User: The target is an SRPBCC family protein from Actinomycetota.

Target sequence: MMLVRDFIEVPVPLETAVGAVSDPGFWGHALDPELEPGAHVLLARFGIQGLCGHPSEPVHLRVGVPTHQPRGTIIDVQWRSGAGSGADPVMQADVTLSALGSRLVHLEFNGCYCGPGVLSAAPADRMMQHRVLEYAVRMILMRMARGLTVTPTEVLG

Starting binder: MIKIISAGVITDYEEGKQNVYYLVRLDDGNRFIRVAVKNLDGLESDDKVVERLKPRVIKYVEKRLQ

Expert: All structures and changes in binding described here are predictions, not measurements.

User: The binder's loop residue Glu14 touches target Val65, and Ala36 in strand 3 makes backbone hydrogen bonds with target Glu154 and Leu156. Would E14D/A36S hurt the binder's grip?

Expert: Yes, it is predicted to weaken binding greatly, with no reliable pose. The shorter Asp14 may miss Val65, or polar Ser36 may suit its surroundings poorly. The starting design remains the running best.

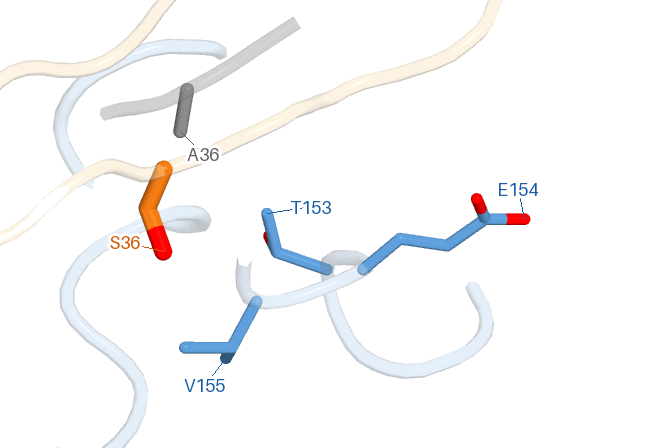
A36S near target Thr153, Glu154 and Val155, with the old side chain gray, the new one orange and target residues blue. Here and below, any dashes link polar atoms that lie close in one sampled model; the text counts only contacts that most of the models share.

User: In the binder's helix, Asp47 hydrogen-bonds to target His60, and Arg64 forms a salt bridge with target Glu154. How does D47S/R64H fare against the running best?

Expert: It is predicted to fare worse, and its placement is uncertain. Serine and histidine are shorter and largely uncharged, so either interaction could be lost.

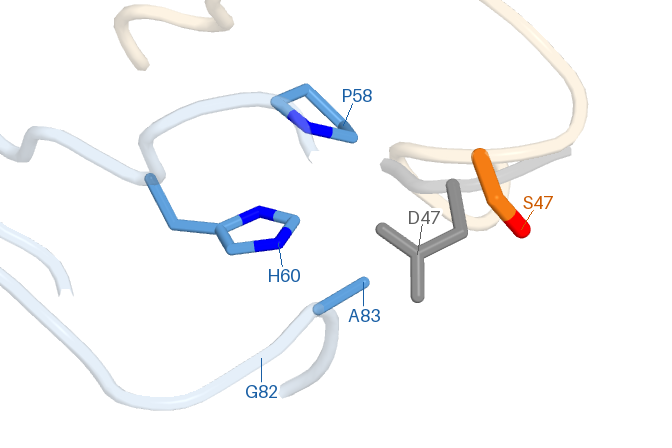
D47S near target Pro58, His60, Gly82 and Ala83.

User: Binder Lys38 in strand 3 rests against target Val155, and helix residue Val50 against target Pro58. Does K38E/V50A weaken or strengthen the association?

Expert: It weakens it in the prediction, which yields no dependable complex. Reversing the charge at 38 or trimming the nonpolar contact at 50 could be responsible.

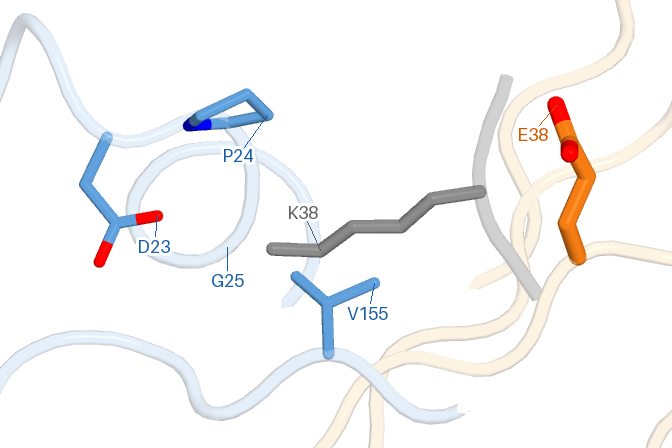
K38E near target Asp23, Pro24 and Val155.

User: Binder Thr11 in strand 1 pairs through its backbone with target Leu61 and Val63. Helix residue Tyr60 hydrogen-bonds to target Glu154 and touches Leu156. Is T11E/Y60H expected to enhance or reduce affinity?

Expert: It is expected to enhance it greatly, and becomes the running best. Glu11 keeps the pairing and adds a hydrogen bond to target His60 and a salt bridge with Arg62. The binder's His60 preserves the tyrosine's contacts. An acid meeting these polar and basic neighbours probably explains the gain, though neither change is tested alone.

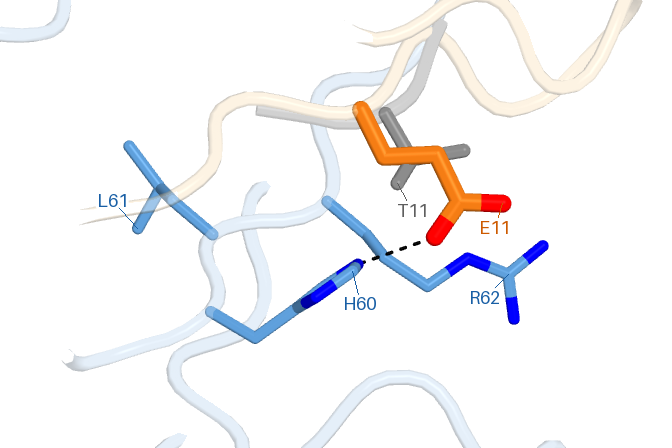
T11E near target His60, Leu61 and Arg62.

User: In strand 1, binder Ile4 now touches target Pro55, while Glu11 engages target His60 and Arg62. Is I4M/E11D an upgrade?

Expert: No, it's a large predicted downgrade, without a trustworthy pose. Aspartate keeps the charge but may lack the reach, although flexible Met4 could also contribute.

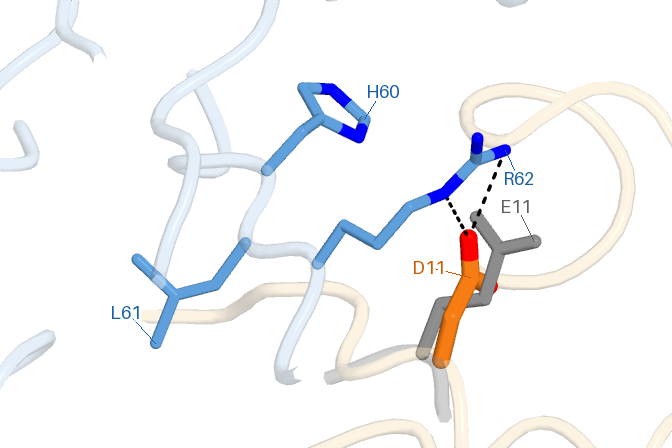
E11D near target His60, Leu61 and Arg62.

User: Binder Val35 in strand 3 contacts target Leu156, and helix residue Glu51 grazes target Pro55. Would V35A/E51R hurt the grip?

Expert: Yes, modelled binding is much weaker, and the binder's position is unclear. Alanine may offer Leu156 too little surface and supports a strand less well than valine. The charge reversal at 51 may matter too.

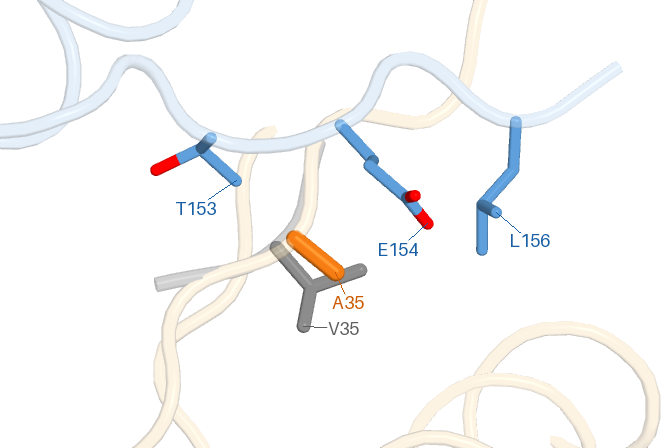
V35A near target Thr153, Glu154 and Leu156.

User: Binder Ile4 lies against target Pro55, and Leu23 in strand 2 against target Asp32 and Pro33. How does I4T/L23K compare with the running best?

Expert: It is predicted to fare far worse, with no convincing arrangement. Lysine might seem to suit Asp32, but both changes put polar groups beside prolines, which plausibly prefer nonpolar partners.

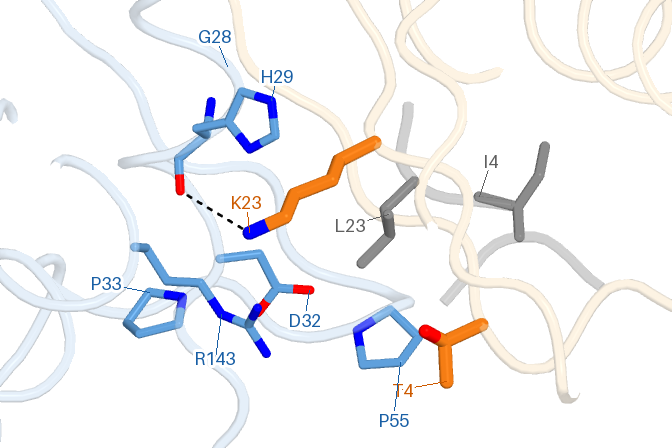
L23K and I4T with target Asp32, Pro33, Pro55 and Arg143.

User: Binder Gly8 in strand 1 skims target Leu31, Pro58 and Val59. Loop residue Tyr13 contacts target Arg62 through Gly64 and Gln78, and hydrogen-bonds to Val63 and Asp76. Does G8N/Y13V weaken or strengthen the association?

Expert: It is computed to strengthen it, and this mutant becomes the running best. Asn8 reaches Leu31 and hydrogen-bonds to the Val59 backbone. Val13 gives up Asp76 and Gln78 but retains the rest, including the backbone bond to Val63. Filling the space at 8 may outweigh those losses.

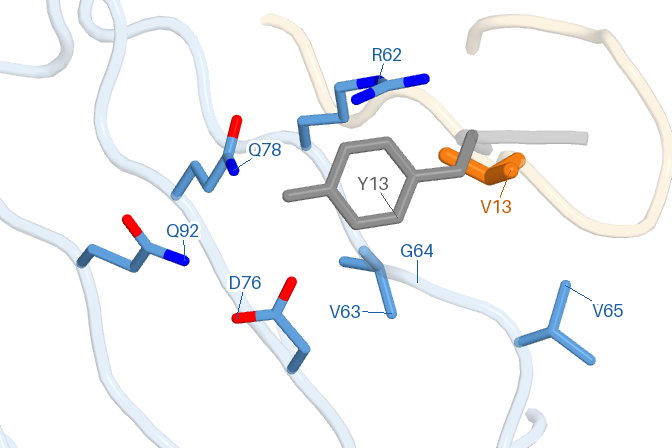
Y13V near target Arg62, Val63, Gly64, Asp76 and Gln78.

User: In strand 3, binder Phe32 touches target Leu35, and Ala36 pairs with the backbone of target Glu154 and Leu156. Is F32I/A36L expected to enhance or reduce affinity?

Expert: It is expected to enhance it, giving a new running best. Ile32 touches target Glu34 instead, while Leu36 keeps the pairing and reaches Pro24. Binder Ile10 also meets Pro24 now. Better nonpolar coverage there is a likely reason, though Ile32 may share the credit.

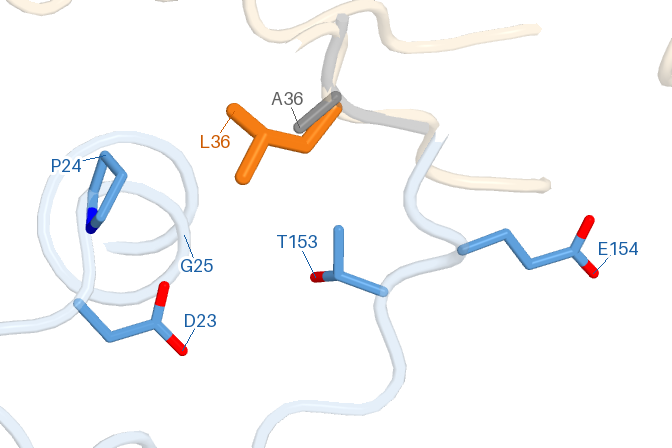
A36L near target Pro24, Gly25, Thr153 and Glu154.

User: Also in strand 3, binder Arg34 forms a salt bridge with target Asp32, touches Thr153 and pairs with Glu154, while binder Val37 contacts target Leu156. Is R34Q/V37A an upgrade?

Expert: No, it's a steep predicted downgrade. Neutral Gln34 holds on to Thr153 and Glu154 but loses the salt bridge, and Ala37 hardly reaches Leu156. Both losses probably count, and binder Ile10 also loses target Leu61.

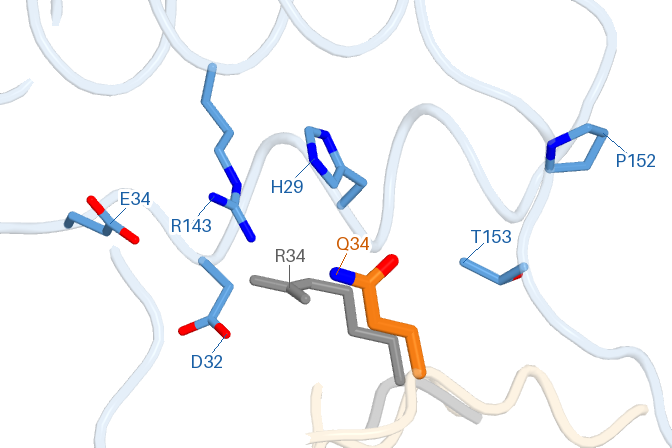
R34Q near target His29, Asp32, Arg143 and Thr153.

User: In strand 1, binder Ile5 brushes target Glu34, His54 and Pro55, while Ile10 nestles among target Pro24, Trp27, Gly28 and Leu61. Would I5L/I10V hurt the grip?

Expert: No, predicted binding holds about steady, and the running best stays. Leu5 remains peripheral. Val10 loses Gly28 and Leu61 but keeps Pro24 and Trp27, suggesting that this hydrophobic site tolerates a slightly smaller branched residue.

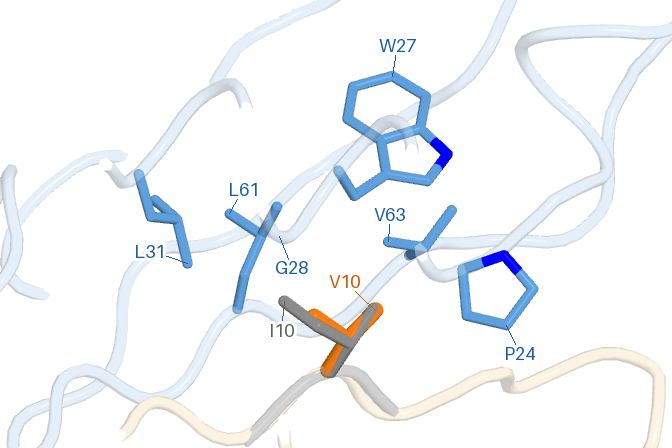
I10V near target Pro24, Trp27, Gly28 and Leu61.

User: Binder Val35 touches target Leu156, and helix residue Asp46 hydrogen-bonds to target His60. How does V35Y/D46G fare?

Expert: Far worse in the prediction, with no credible pose. Tyrosine may crowd a site suited to valine, while glycine removes the hydrogen-bonding side chain and may loosen the helix.

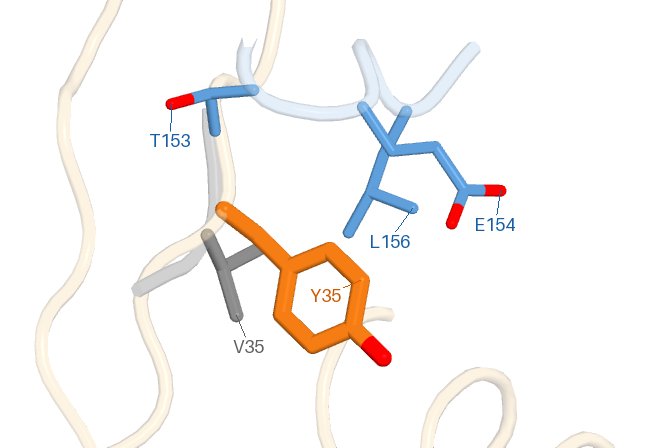
V35Y near target Thr153, Glu154 and Leu156.

User: Binder Leu23 sits against target Asp32 and Pro33, and binder Leu36 against target Pro24. Does L23N/L36W weaken or strengthen the association?

Expert: It is predicted to weaken it sharply, leaving the complex poorly defined. Asn23, like the earlier lysine, sacrifices a nonpolar side chain, and tryptophan may be too bulky beside Pro24.

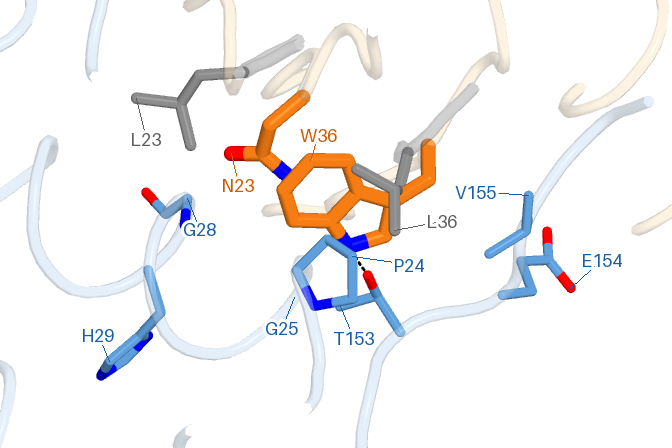
L36W and L23N with target Pro24, Gly25, Gly28 and His29.

User: In strand 2, binder Asn19 touches target Pro24, and Tyr21 covers target Gly25, Gly28, His29 and Thr153. Is N19Y/Y21R expected to enhance or reduce affinity?

Expert: It is expected to reduce it greatly. Tyr19 still touches Pro24, but Arg21 keeps only Gly28, hydrogen-bonding to its backbone. A flat ring probably covers this glycine-rich helix face better than a flexible, charged chain. Binder Arg34 also ends up near target Arg143, a possible repulsion.

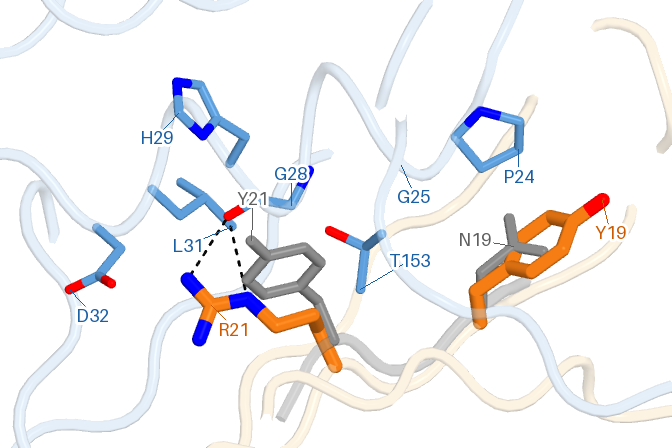
Y21R and N19Y with target Pro24, Gly25, Gly28, His29 and Thr153.

User: Binder Arg34 has its salt bridge with target Asp32, and binder Asp46 its hydrogen bond to target His60. Is R34Y/D46L an upgrade?

Expert: No, it's a major computed downgrade, and the pose is unreliable. Tyrosine cannot form the salt bridge, nor leucine the hydrogen bond. This fits the earlier mutants at both positions, without showing which matters more.

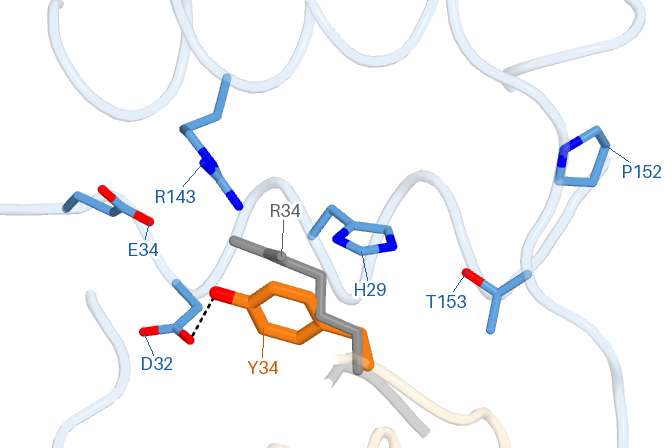
R34Y near target His29, Asp32, Glu34 and Arg143.

User: Binder Glu14 contacts target Val65, and helix residue Val57 only grazes target Leu156. Would E14N/V57E hurt the grip?

Expert: Yes, predicted binding falls steeply, with no well-defined pose. These modest contacts hardly explain that. Asn14 may be too short, like the earlier aspartate, or a charge at 57 may disturb the binder's own packing.

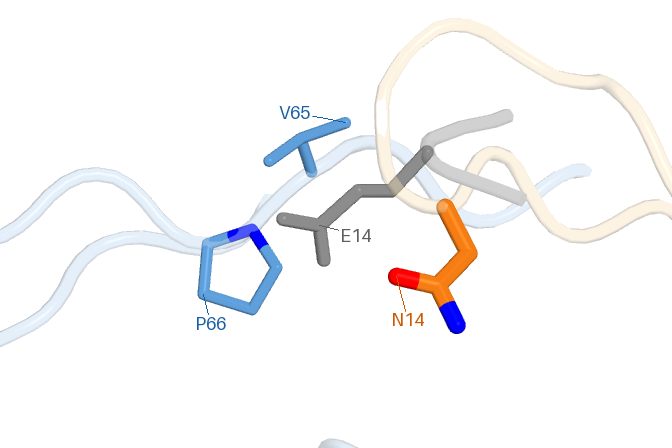
E14N near target Val65 and Pro66.

User: Which design is best overall, and what does this target want?

Expert: The best carries G8N/T11E/Y13V/F32I/A36L/Y60H. It is predicted to bind far better than the start, with a confidently modelled interface.

Final binder: MIKIISANVIEDVEEGKQNVYYLVRLDDGNRIIRVLVKNLDGLESDDKVVERLKPRVIKHVEKRLQ

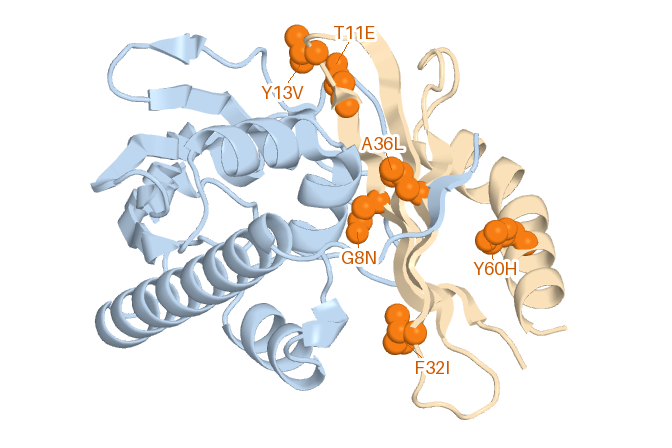
The whole final complex, with the target pale blue, the binder pale orange and side chains that differ from the start as orange spheres.

The predictions favor backbone pairing along both edges of the binder's sheet: Val9, Glu11 and Val13 with target Val59 to Val63, and Arg34, Leu36 and Lys38 with target Glu154 to Leu156.

Between those edges, they favor isoleucine or valine at binder position 10, tyrosine at 21 and leucine at 23 and 36, covering the target from Pro24 to Pro33. Valines at 35 and 37 suit target Leu156, and Asn8 suits the Val59 backbone. The favored polar pairs are binder Glu11 with target His60 and Arg62, Arg34 with Asp32, Asp46 with His60, and binder His60 and Arg64 with Glu154.

They argue against shortening Glu11 or Glu14, removing the charges at 34 and 46, putting polar residues at 23, placing alanine at 35 or 37, and adding bulky rings at 35 or 36. Because the changes come in pairs, each single-position preference remains an inference.